Antibody Fv design against a mycobacterial DUF4326 protein

The site on the DUF4326 domain-containing protein from Mycobacteriaceae posed a mixed chemical problem. Its helices displayed aromatic rings beside charged side chains, and the flanking loops offered prolines and exposed backbone. A binder had to cover the nonpolar surfaces while supplying partners for the polar groups it buried.

Target sequence: MPERIQRKRTKGWKTPMCSCGCGTPARYVGRPGKWGNPFQVIETTPGHWSVIDENDVDYTEPPGGWTNKQRAMWKATGLYHNELVQWSEKHMMLPELRGHDLVCWCPLDSPCHADVLLHHANWDDAHA

Starting Fv: VH: QVQLQQSGPELVKPGASVKMSCKASGYHFTLYFMGWVKQRTGQGLEWIGEIAPKYDHTYYNEKFKDKATLTADKSSNTAYMQLSSLTSEDSAVYFCARSLGLVIPHYAYWGQGTTVTVSS VL: DIELTQSPASLSASVGETVTITCRASGNIYNNLAWYQQKQGKSPQLLVYKASNLADGVPSRFSGSGSGTQYSLKINSLQPEDFGSYYCQHRGGDDSHTFGGGTKLEIK

The predicted pose of the binder on its target:
């Protein structure tokens, strides 16, 4: 099963080769790029987290923001999912991700749009 | 399709603990929230909490933080709720419920409920 | 935390009538509101999500509407199988899933 890999800022870190044996590095799906999540989790006041898109539209539900960052991260991931399922070109583009490990910055124990991409790239045939 | 099969009824004594299960099938268990809801006889619905099995993230109603413990076993596609220090107020039907979408919060699929009866 | 005030608490109506159940939130919930039906002795069933979207398999006589703090569930041409309890639900803030107090619909 393809996996999510966390990109690191540590000295010497390099994108690993994709575990599928394709001979190329794992696929980066973060910003900037067509697979990046435009819904950003931002600490807008100390201890309070908002979800704002690249056009400064605010999707934050609780007044003043979530106090649990993981809730904000789930919201951003869910918004990405909704955008992805409505994307008319996704059926032509998702196959490029099928079977490949995906790289983004998010910690592996946190919600991430890359998990949404892994699901839709690898399971859409089983559920079509 | 999506099915949530809950464990059978429990008759327990005050002060004891009980652990109930919710076995999921028909979907990718780790990609959705599994919520837990309490309903006392003749009463409304009360949210206990939910778990995201992929990351073992748990979220609790403040009223239930010291009462309920949510866990999940990804290898068996089963969510669990343990209730501790039982009192007569814990006698209720307990439902598990799966979120509608991958991260959409509304509960589309519900188990049949587990009845817990606390009697001395 | 957001509180949901559901009204009426109980309602009697005849088959064929149109009924409306309301749910008022203590603050803006941005259409993050669901409606559930629960028949006696059964699990809740999702009717409406995101205020106005019908869940799969729900008859078109059900409709949800509203925005901001005021939301409604409307049942056109009431059928005998529509009796039971109805709950609105909102997921908000940190660790909050709030249910309305419920509306018991009795059909005569």
């Amino acid at each position: 099963m393809p996996e999510r890999i966390q990109r690191k800022r540590t000295k010497g870190w390099k994108t690993p080769m994709c575990s599928c044996g394709c001979g190329t590095p794992a696929r980066y799906v973060g910003r900037p790029g067509k697979w990046g999540n435009p819904f950003q989790v931002i600490e807008t006041t100390p201890g309070h987290w908002s979800v704002i898109d690249e056009n400064d539209v605010d999707y934050t539900e609780p007044p003043g923001g979530w106090t649990n960052k993981q809730r904000a991260m789930w919201k951003a991931t869910g918004l990405y999912h909704n955008e992805l399922v409505q994307w008319s070109e996704k059926h032509m583009m998702l196959p490029e991700l099928r079977g490949h490990d995906l790289v983004c910055w998010c910690p592996l124990d946190s919600p991430c749009h890359a998990d949404v991409l892994l699901h839709h790239a690898n399971w859409d045939d089983a559920h079509a | 399709q999506v099915q949530l099969q809950q464990s059978g009824p429990e008759l327990v004594k005050p002060g004891a603990s009980v652990k109930m299960s919710c076995k999921a099938s028909g979907y990718h268990f780790t990609l959705y929230f599994m919520g837990w809801v309490k309903q006392r006889t003749g009463q409304g619905l009360e949210w206990i909490g939910e778990i995201a099995p992929k990351y073992d993230h748990t979220y609790y109603n403040e009223k239930f933080k010291d009462k309920a413990t949510l866990t999940a076993d990804k290898s068996s596609n089963t969510a669990y709720m343990q209730l501790s220090s039982l009192t007569s107020e814990d006698s209720a039907v307990y439902f598990c419920a799966r979120s509608l979408g991958l991260v959409i919060p509304h509960y589309a699929y519900w188990g049949q409920g587990t009845t817990v009866t606390v009697s001395s | 935390d957001i509180e949901l005030t559901q009204s009426p608490a109980s309602l009697s109506a005849s088959v064929g009538e149109t009924v409306t159940i309301t749910c008022r939130a203590s603050g803006n919930i941005y259409n993050n509101l669901a409606w559930y039906q629960q028949k006696q002795g059964k699990s809740p069933q999702l009717l409406v999500y995101k205020a106005s979207n019908l869940a799969d398999g729900v008859p078109s006589r059900f409709s949800g509407s509203g925005s901001g703090t005021q939301y409604s569930l409307k049942i056109n041409s009431l059928q005998p199988e529509d009796f039971g309890s109805y709950y609105c639900q909102h997921r908000g803030g940190d660790d909050s899933h709030t249910f309305g107090g419920g509306t018991k619909l009795e059909i005569k």

All structures and effects on binding came from computation, and none was measured. Binder residues are marked HC (heavy chain) or LC (light chain) and numbered sequentially along each chain; unmarked residues belong to the target.

In the starting model, HC Phe33, HC Ala52 and HC Tyr55 surrounded Trp74, while HC His28 and HC Leu31 lay against His119. Arg71 formed salt bridges with HC Glu50 and LC Asp95. Each candidate was built from, and compared with, the best design so far, called the reference.

1. HC L31F + LC R91L was predicted to bind better and became the reference. HC Leu31 had touched only His119, whereas the larger phenylalanine also reached His81 and Val116. LC Leu91 made no lasting target contact, but the change removed a positive charge near Arg71. That arginine gained a hydrogen bond to the LC Asp94 backbone and lost its salt bridge with LC Asp95. Broader packing, reduced repulsion or both could have helped.

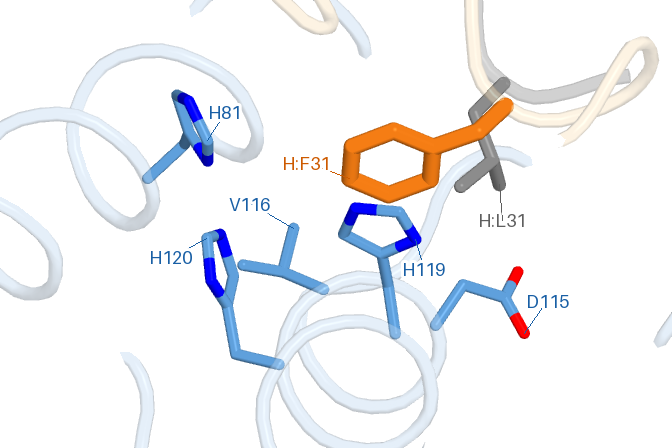
HC L31F near His81, Val116 and His119, with the old side chain in gray, the new one in orange and target residues in blue. Only one of the repeated predictions is pictured each time, with dashes for its possible hydrogen bonds; the text goes by what most predictions agree on, which may be fewer bonds.

2. LC D94N also gave better predicted binding and was kept. The amide preserved the aspartate's hydrogen bonds to Thr67 and to the backbone of Thr67 and Asn68, and stayed against Trp66. The backbone bond to Arg71 passed to LC Gly93, LC Lys50 paired with Glu61, and HC Tyr55 bonded to the Ser110 backbone. A neutral group probably cost less to bury against this uncharged stretch of loop.

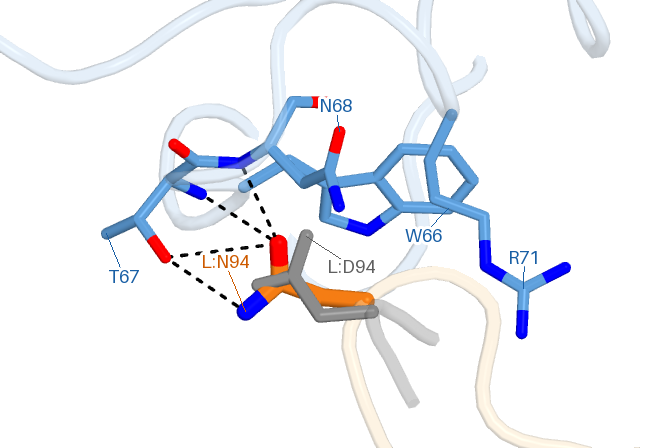
LC D94N beside Trp66, Thr67, Asn68 and Arg71.

3. With HC F31T + HC H57F, predicted binding was far worse, and the reference stood. HC Phe31 had covered Asp115, Val116 and His119, and HC His57 had hydrogen-bonded to Gln70, Trp74 and the Asp109 backbone. The candidate could not be placed reliably on the target, so its contacts offered no way to separate the two changes.

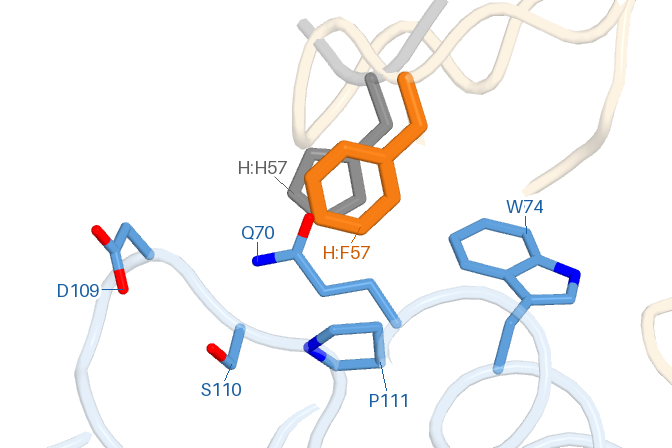
HC H57F with Gln70, Trp74, Asp109 and Pro111.

4. HC H57F alone was predicted to bind far worse and was dropped. Phenylalanine still rested against Gln70 and Pro111, but without ring nitrogens it made none of the histidine's hydrogen bonds. Nearby bonds from HC Tyr55 to the Ser110 backbone and from HC Tyr59 to Gln70 also disappeared. The position appeared to need polar chemistry as well as a ring's shape.

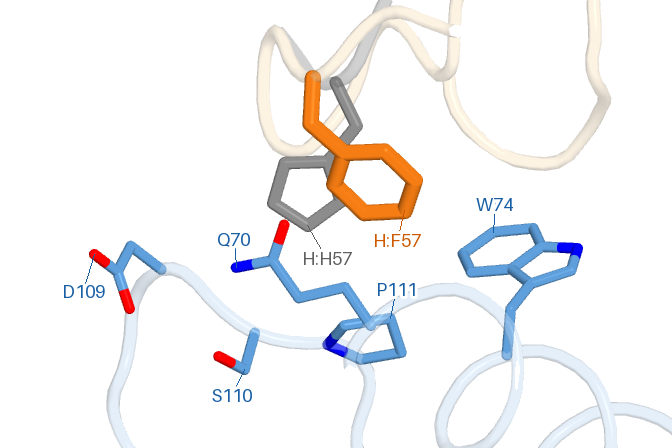
HC H57F facing Gln70, Trp74 and the loop from Asp109 to Pro111.

5. The single change HC F31H made predicted binding much worse and was rejected. Where phenylalanine had spanned Asp115, Val116 and His119, histidine only grazed His119. HC His57 also lost its bond to Trp74 and its contact with Pro111. A smaller, more polar ring seemed a poor substitute for a broad hydrophobic one on this helix face.

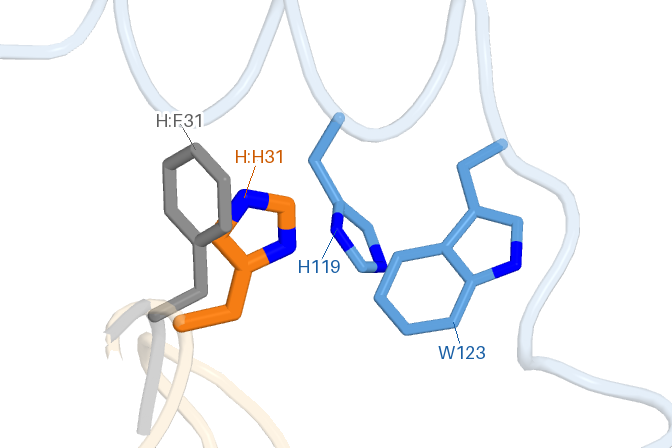
HC F31H near His119 and Trp123, with the old binder laid onto the new pose.

6. HC F31L + LC D95F was set aside with far worse predicted binding. HC Leu31 merely brushed His119. LC Phe95 reached Trp74, replacing an aspartate in marginal contact with Arg71, but the binder shifted. HC Val103 and HC Ile104 met His81, while HC Glu50 lost its salt bridge to Arg71 and HC Ala52 left Trp74. The new hydrophobic contacts apparently did not repay those losses.

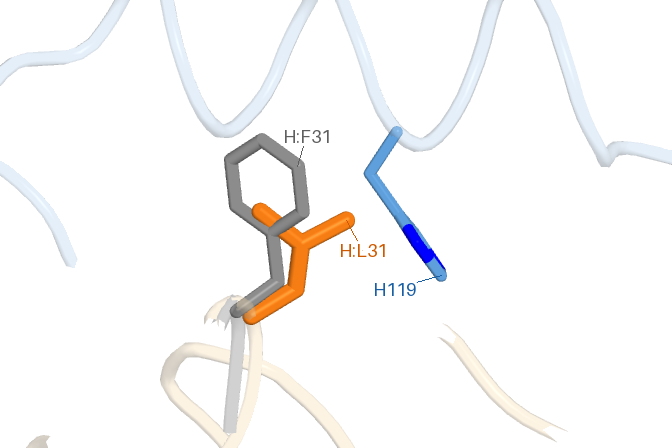
HC F31L beside His119, with the old binder superimposed on the new pose.

7. The candidate carrying HC H28I + HC H57F + LC G93S was predicted to bind far worse and was discarded. HC Ile28 stayed against His119 and Trp123 without the histidine's hydrogen bond to His119, and LC Ser93 kept the backbone bond to Arg71. HC Phe57 again made contact without hydrogen bonding. Given candidate 4, that change could explain the loss, leaving the other two unresolved.

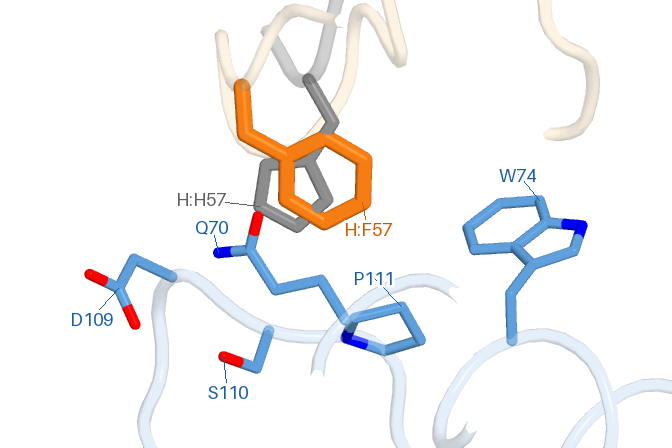
HC H57F among Gln70, Trp74, Ser110 and Pro111.

8. For HC E50D + LC Y30S, modelled binding was much worse, and neither change was retained. HC Asp50, a methylene shorter than glutamate, kept the charge but lost the salt bridge to Arg71. LC Tyr30 had lain along Glu61, Pro62 and Pro63, whereas serine made no stable contact. Both side chains probably fell short of their partners, though their separate costs were unknown.

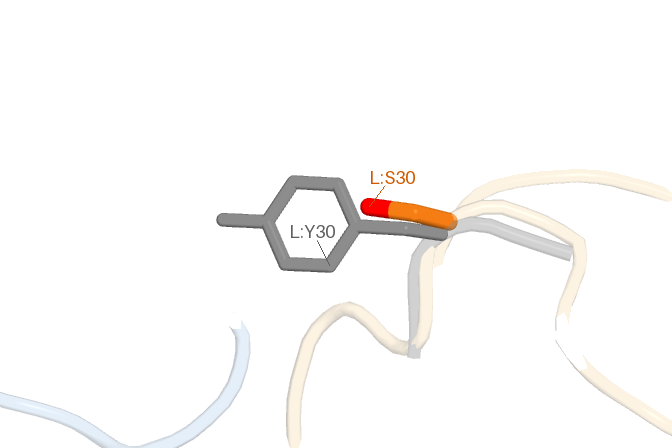
LC Y30S, with the old binder laid onto the new pose and no target residue close enough to draw.

9. HC Y55D + HC Y59Q was expected to bind far worse, leaving the reference unchanged. HC Tyr55 had fitted against Trp74 and the loop from Asp109 to Pro111 while hydrogen-bonding to Asp115; HC Tyr59 had contacted Gln70 and Arg71. No dependable arrangement of the new complex emerged. Losing both rings and placing a carboxylate near Asp109 and Asp115 were plausible causes.

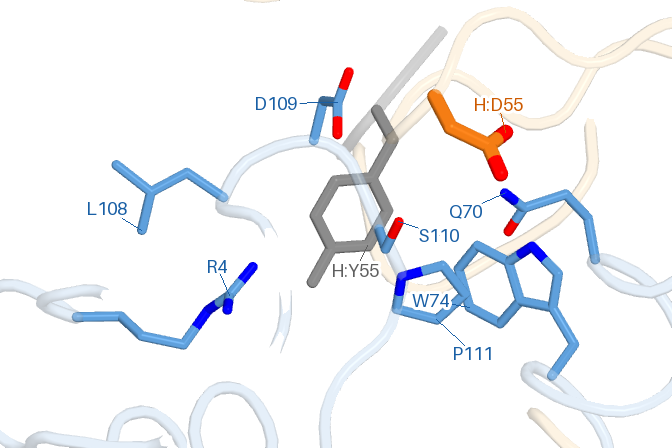
HC Y55D with Trp74, Asp109, Ser110 and Pro111.

10. HC H28I + HC F33Y was predicted to bind better and became the reference. HC Tyr33 kept the ring against Trp74 and added a hydrogen bond to Arg71. HC Ile28 retained contact with His119 but gave up the hydrogen bond and the contact with Trp123. Meanwhile, HC Tyr55 switched its backbone partner from Ser110 to Cys112. The added hydroxyl offered a reasonable explanation, but it was not tested alone.

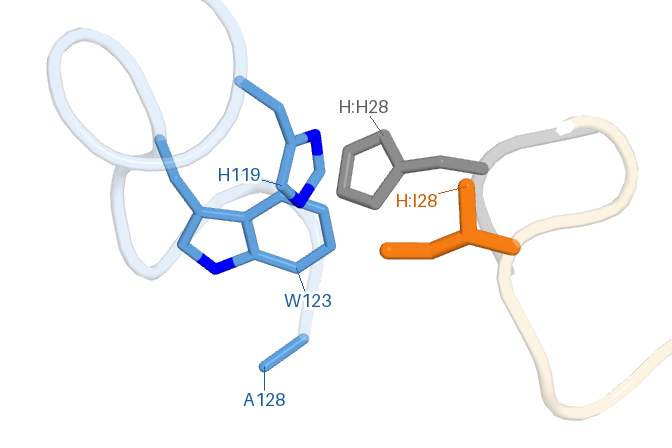
HC H28I near His119, Trp123 and Ala128.

11. Predicted binding became far worse with HC K54R + HC Y55F, and the pair was dropped. HC Arg54 added a salt bridge to Asp115, which the lysine had simply touched, but brought its charge close to Arg4. HC Phe55 preserved the ring contacts while losing the hydrogen bonds to Asp115 and the Cys112 backbone. Repulsion, the missing hydroxyl or both may have outweighed the new ion pair.

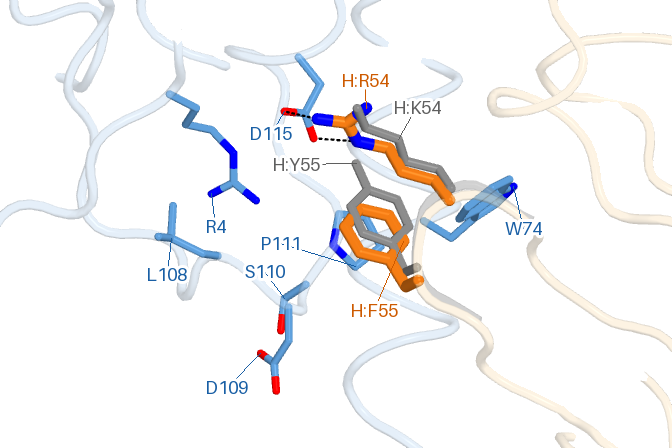
HC K54R + HC Y55F with Arg4, Trp74, Pro111 and Asp115.

12. HC A52L + LC G93S + LC D95S gave better predicted binding, and all three changes were carried forward. HC Leu52 presented a larger hydrophobic side chain to Trp74, and HC Phe31 gained contacts with Trp74 and Val116. LC Ser93 traded the glycine's backbone bond to Arg71 for contact with Pro62 and Trp66. LC Ser95 gave up the salt bridge to Arg71, which had re-formed in the reference. Closer packing may have compensated, although no single change could be credited.

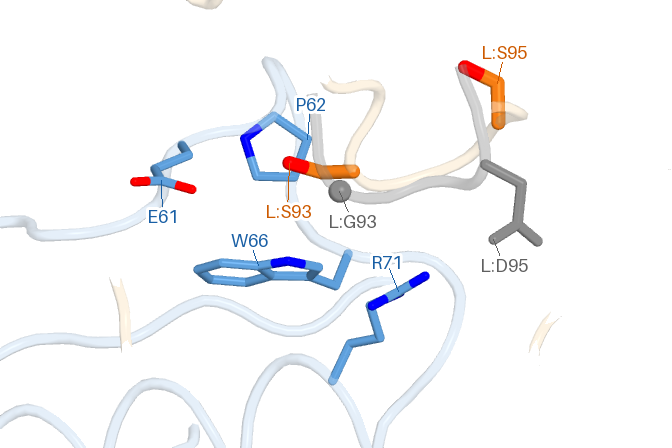
LC G93S + LC D95S near Glu61, Pro62, Trp66 and Arg71.

13. HC E50Q + LC Y30A was predicted to bind much worse and was not kept. Glutamine removed the charge that had paired with Arg71, and alanine removed the ring that had lain on Pro63. The modelled placement was too uncertain to give new contacts. As in candidate 8, at least one of these positions appeared important.

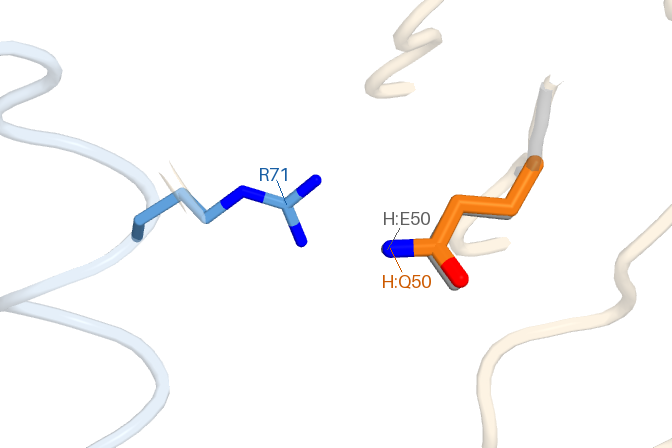
HC E50Q beside Arg71, with the candidate laid onto the earlier design's pose.

14. HC Y33N + HC Y59F led to far worse predicted binding, so the reference held. HC Asn33 only skimmed Arg71 and Trp74, both of which the tyrosine had engaged. HC Phe59 remained against Arg71 and also reached Asn68. HC Phe31 lost contact with Trp74 and Val116, and HC Leu102 lost its backbone bond to Trp74. This suggested a loosened enclosure of Trp74, without isolating either change.

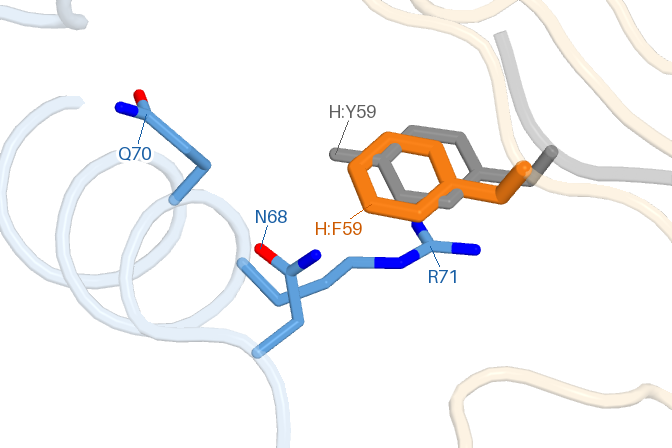
HC Y59F with Asn68, Gln70 and Arg71.

15. On its own, HC L52V was predicted to bind far worse and was rejected. Valine still touched Trp74, but HC Phe31 lost Trp74 and His81, and HC Leu102 no longer lay against Trp74. Since the smaller alanine had served in earlier references, size alone was an unlikely explanation. Valine's branching close to the backbone may have disturbed the fit around the tryptophan.

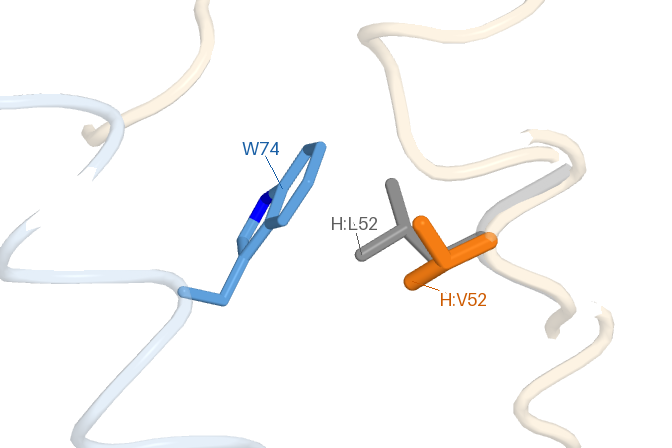
HC L52V against Trp74.

Candidate 12 was the best overall and was predicted to bind far better than the start. It carried HC H28I + L31F + F33Y + A52L and LC R91L + G93S + D94N + D95S.

Final Fv: VH: QVQLQQSGPELVKPGASVKMSCKASGYIFTFYYMGWVKQRTGQGLEWIGEILPKYDHTYYNEKFKDKATLTADKSSNTAYMQLSSLTSEDSAVYFCARSLGLVIPHYAYWGQGTTVTVSS VL: DIELTQSPASLSASVGETVTITCRASGNIYNNLAWYQQKQGKSPQLLVYKASNLADGVPSRFSGSGSGTQYSLKINSLQPEDFGSYYCQHLGSNSSHTFGGGTKLEIK

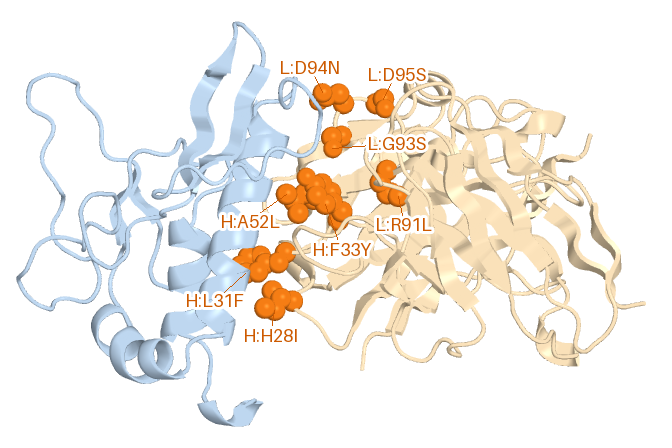
The final complex, with the target in pale blue, the binder in pale orange and side chains that differ from the start as orange spheres.

For this target, the predictions favored a hydrophobic enclosure of Trp74 edged with specific polar partners. HC Phe31, HC Tyr33, HC Leu52, HC Tyr55 and HC Leu102 formed that enclosure, with HC Phe31 extending to His81, Val116 and His119. Single changes gave the clearest preferences: phenylalanine over histidine at HC 31, leucine over valine at HC 52, a hydrogen-bonding histidine over phenylalanine at HC 57, and a neutral amide over a carboxylate at LC 94.

Combined changes pointed, less certainly, to a long acidic side chain at HC 50 and tyrosine at HC 33 for Arg71, tyrosine at HC 55 for Asp115 and the nearby backbone, and a ring at LC 30 for Pro63. The salt bridge from LC 95 appeared dispensable. The predictions disfavored shrinking the aromatic contacts, stripping hydrogen-bonding groups from HC 55 or HC 57, and placing like charges near Arg4, Arg71 or Asp115.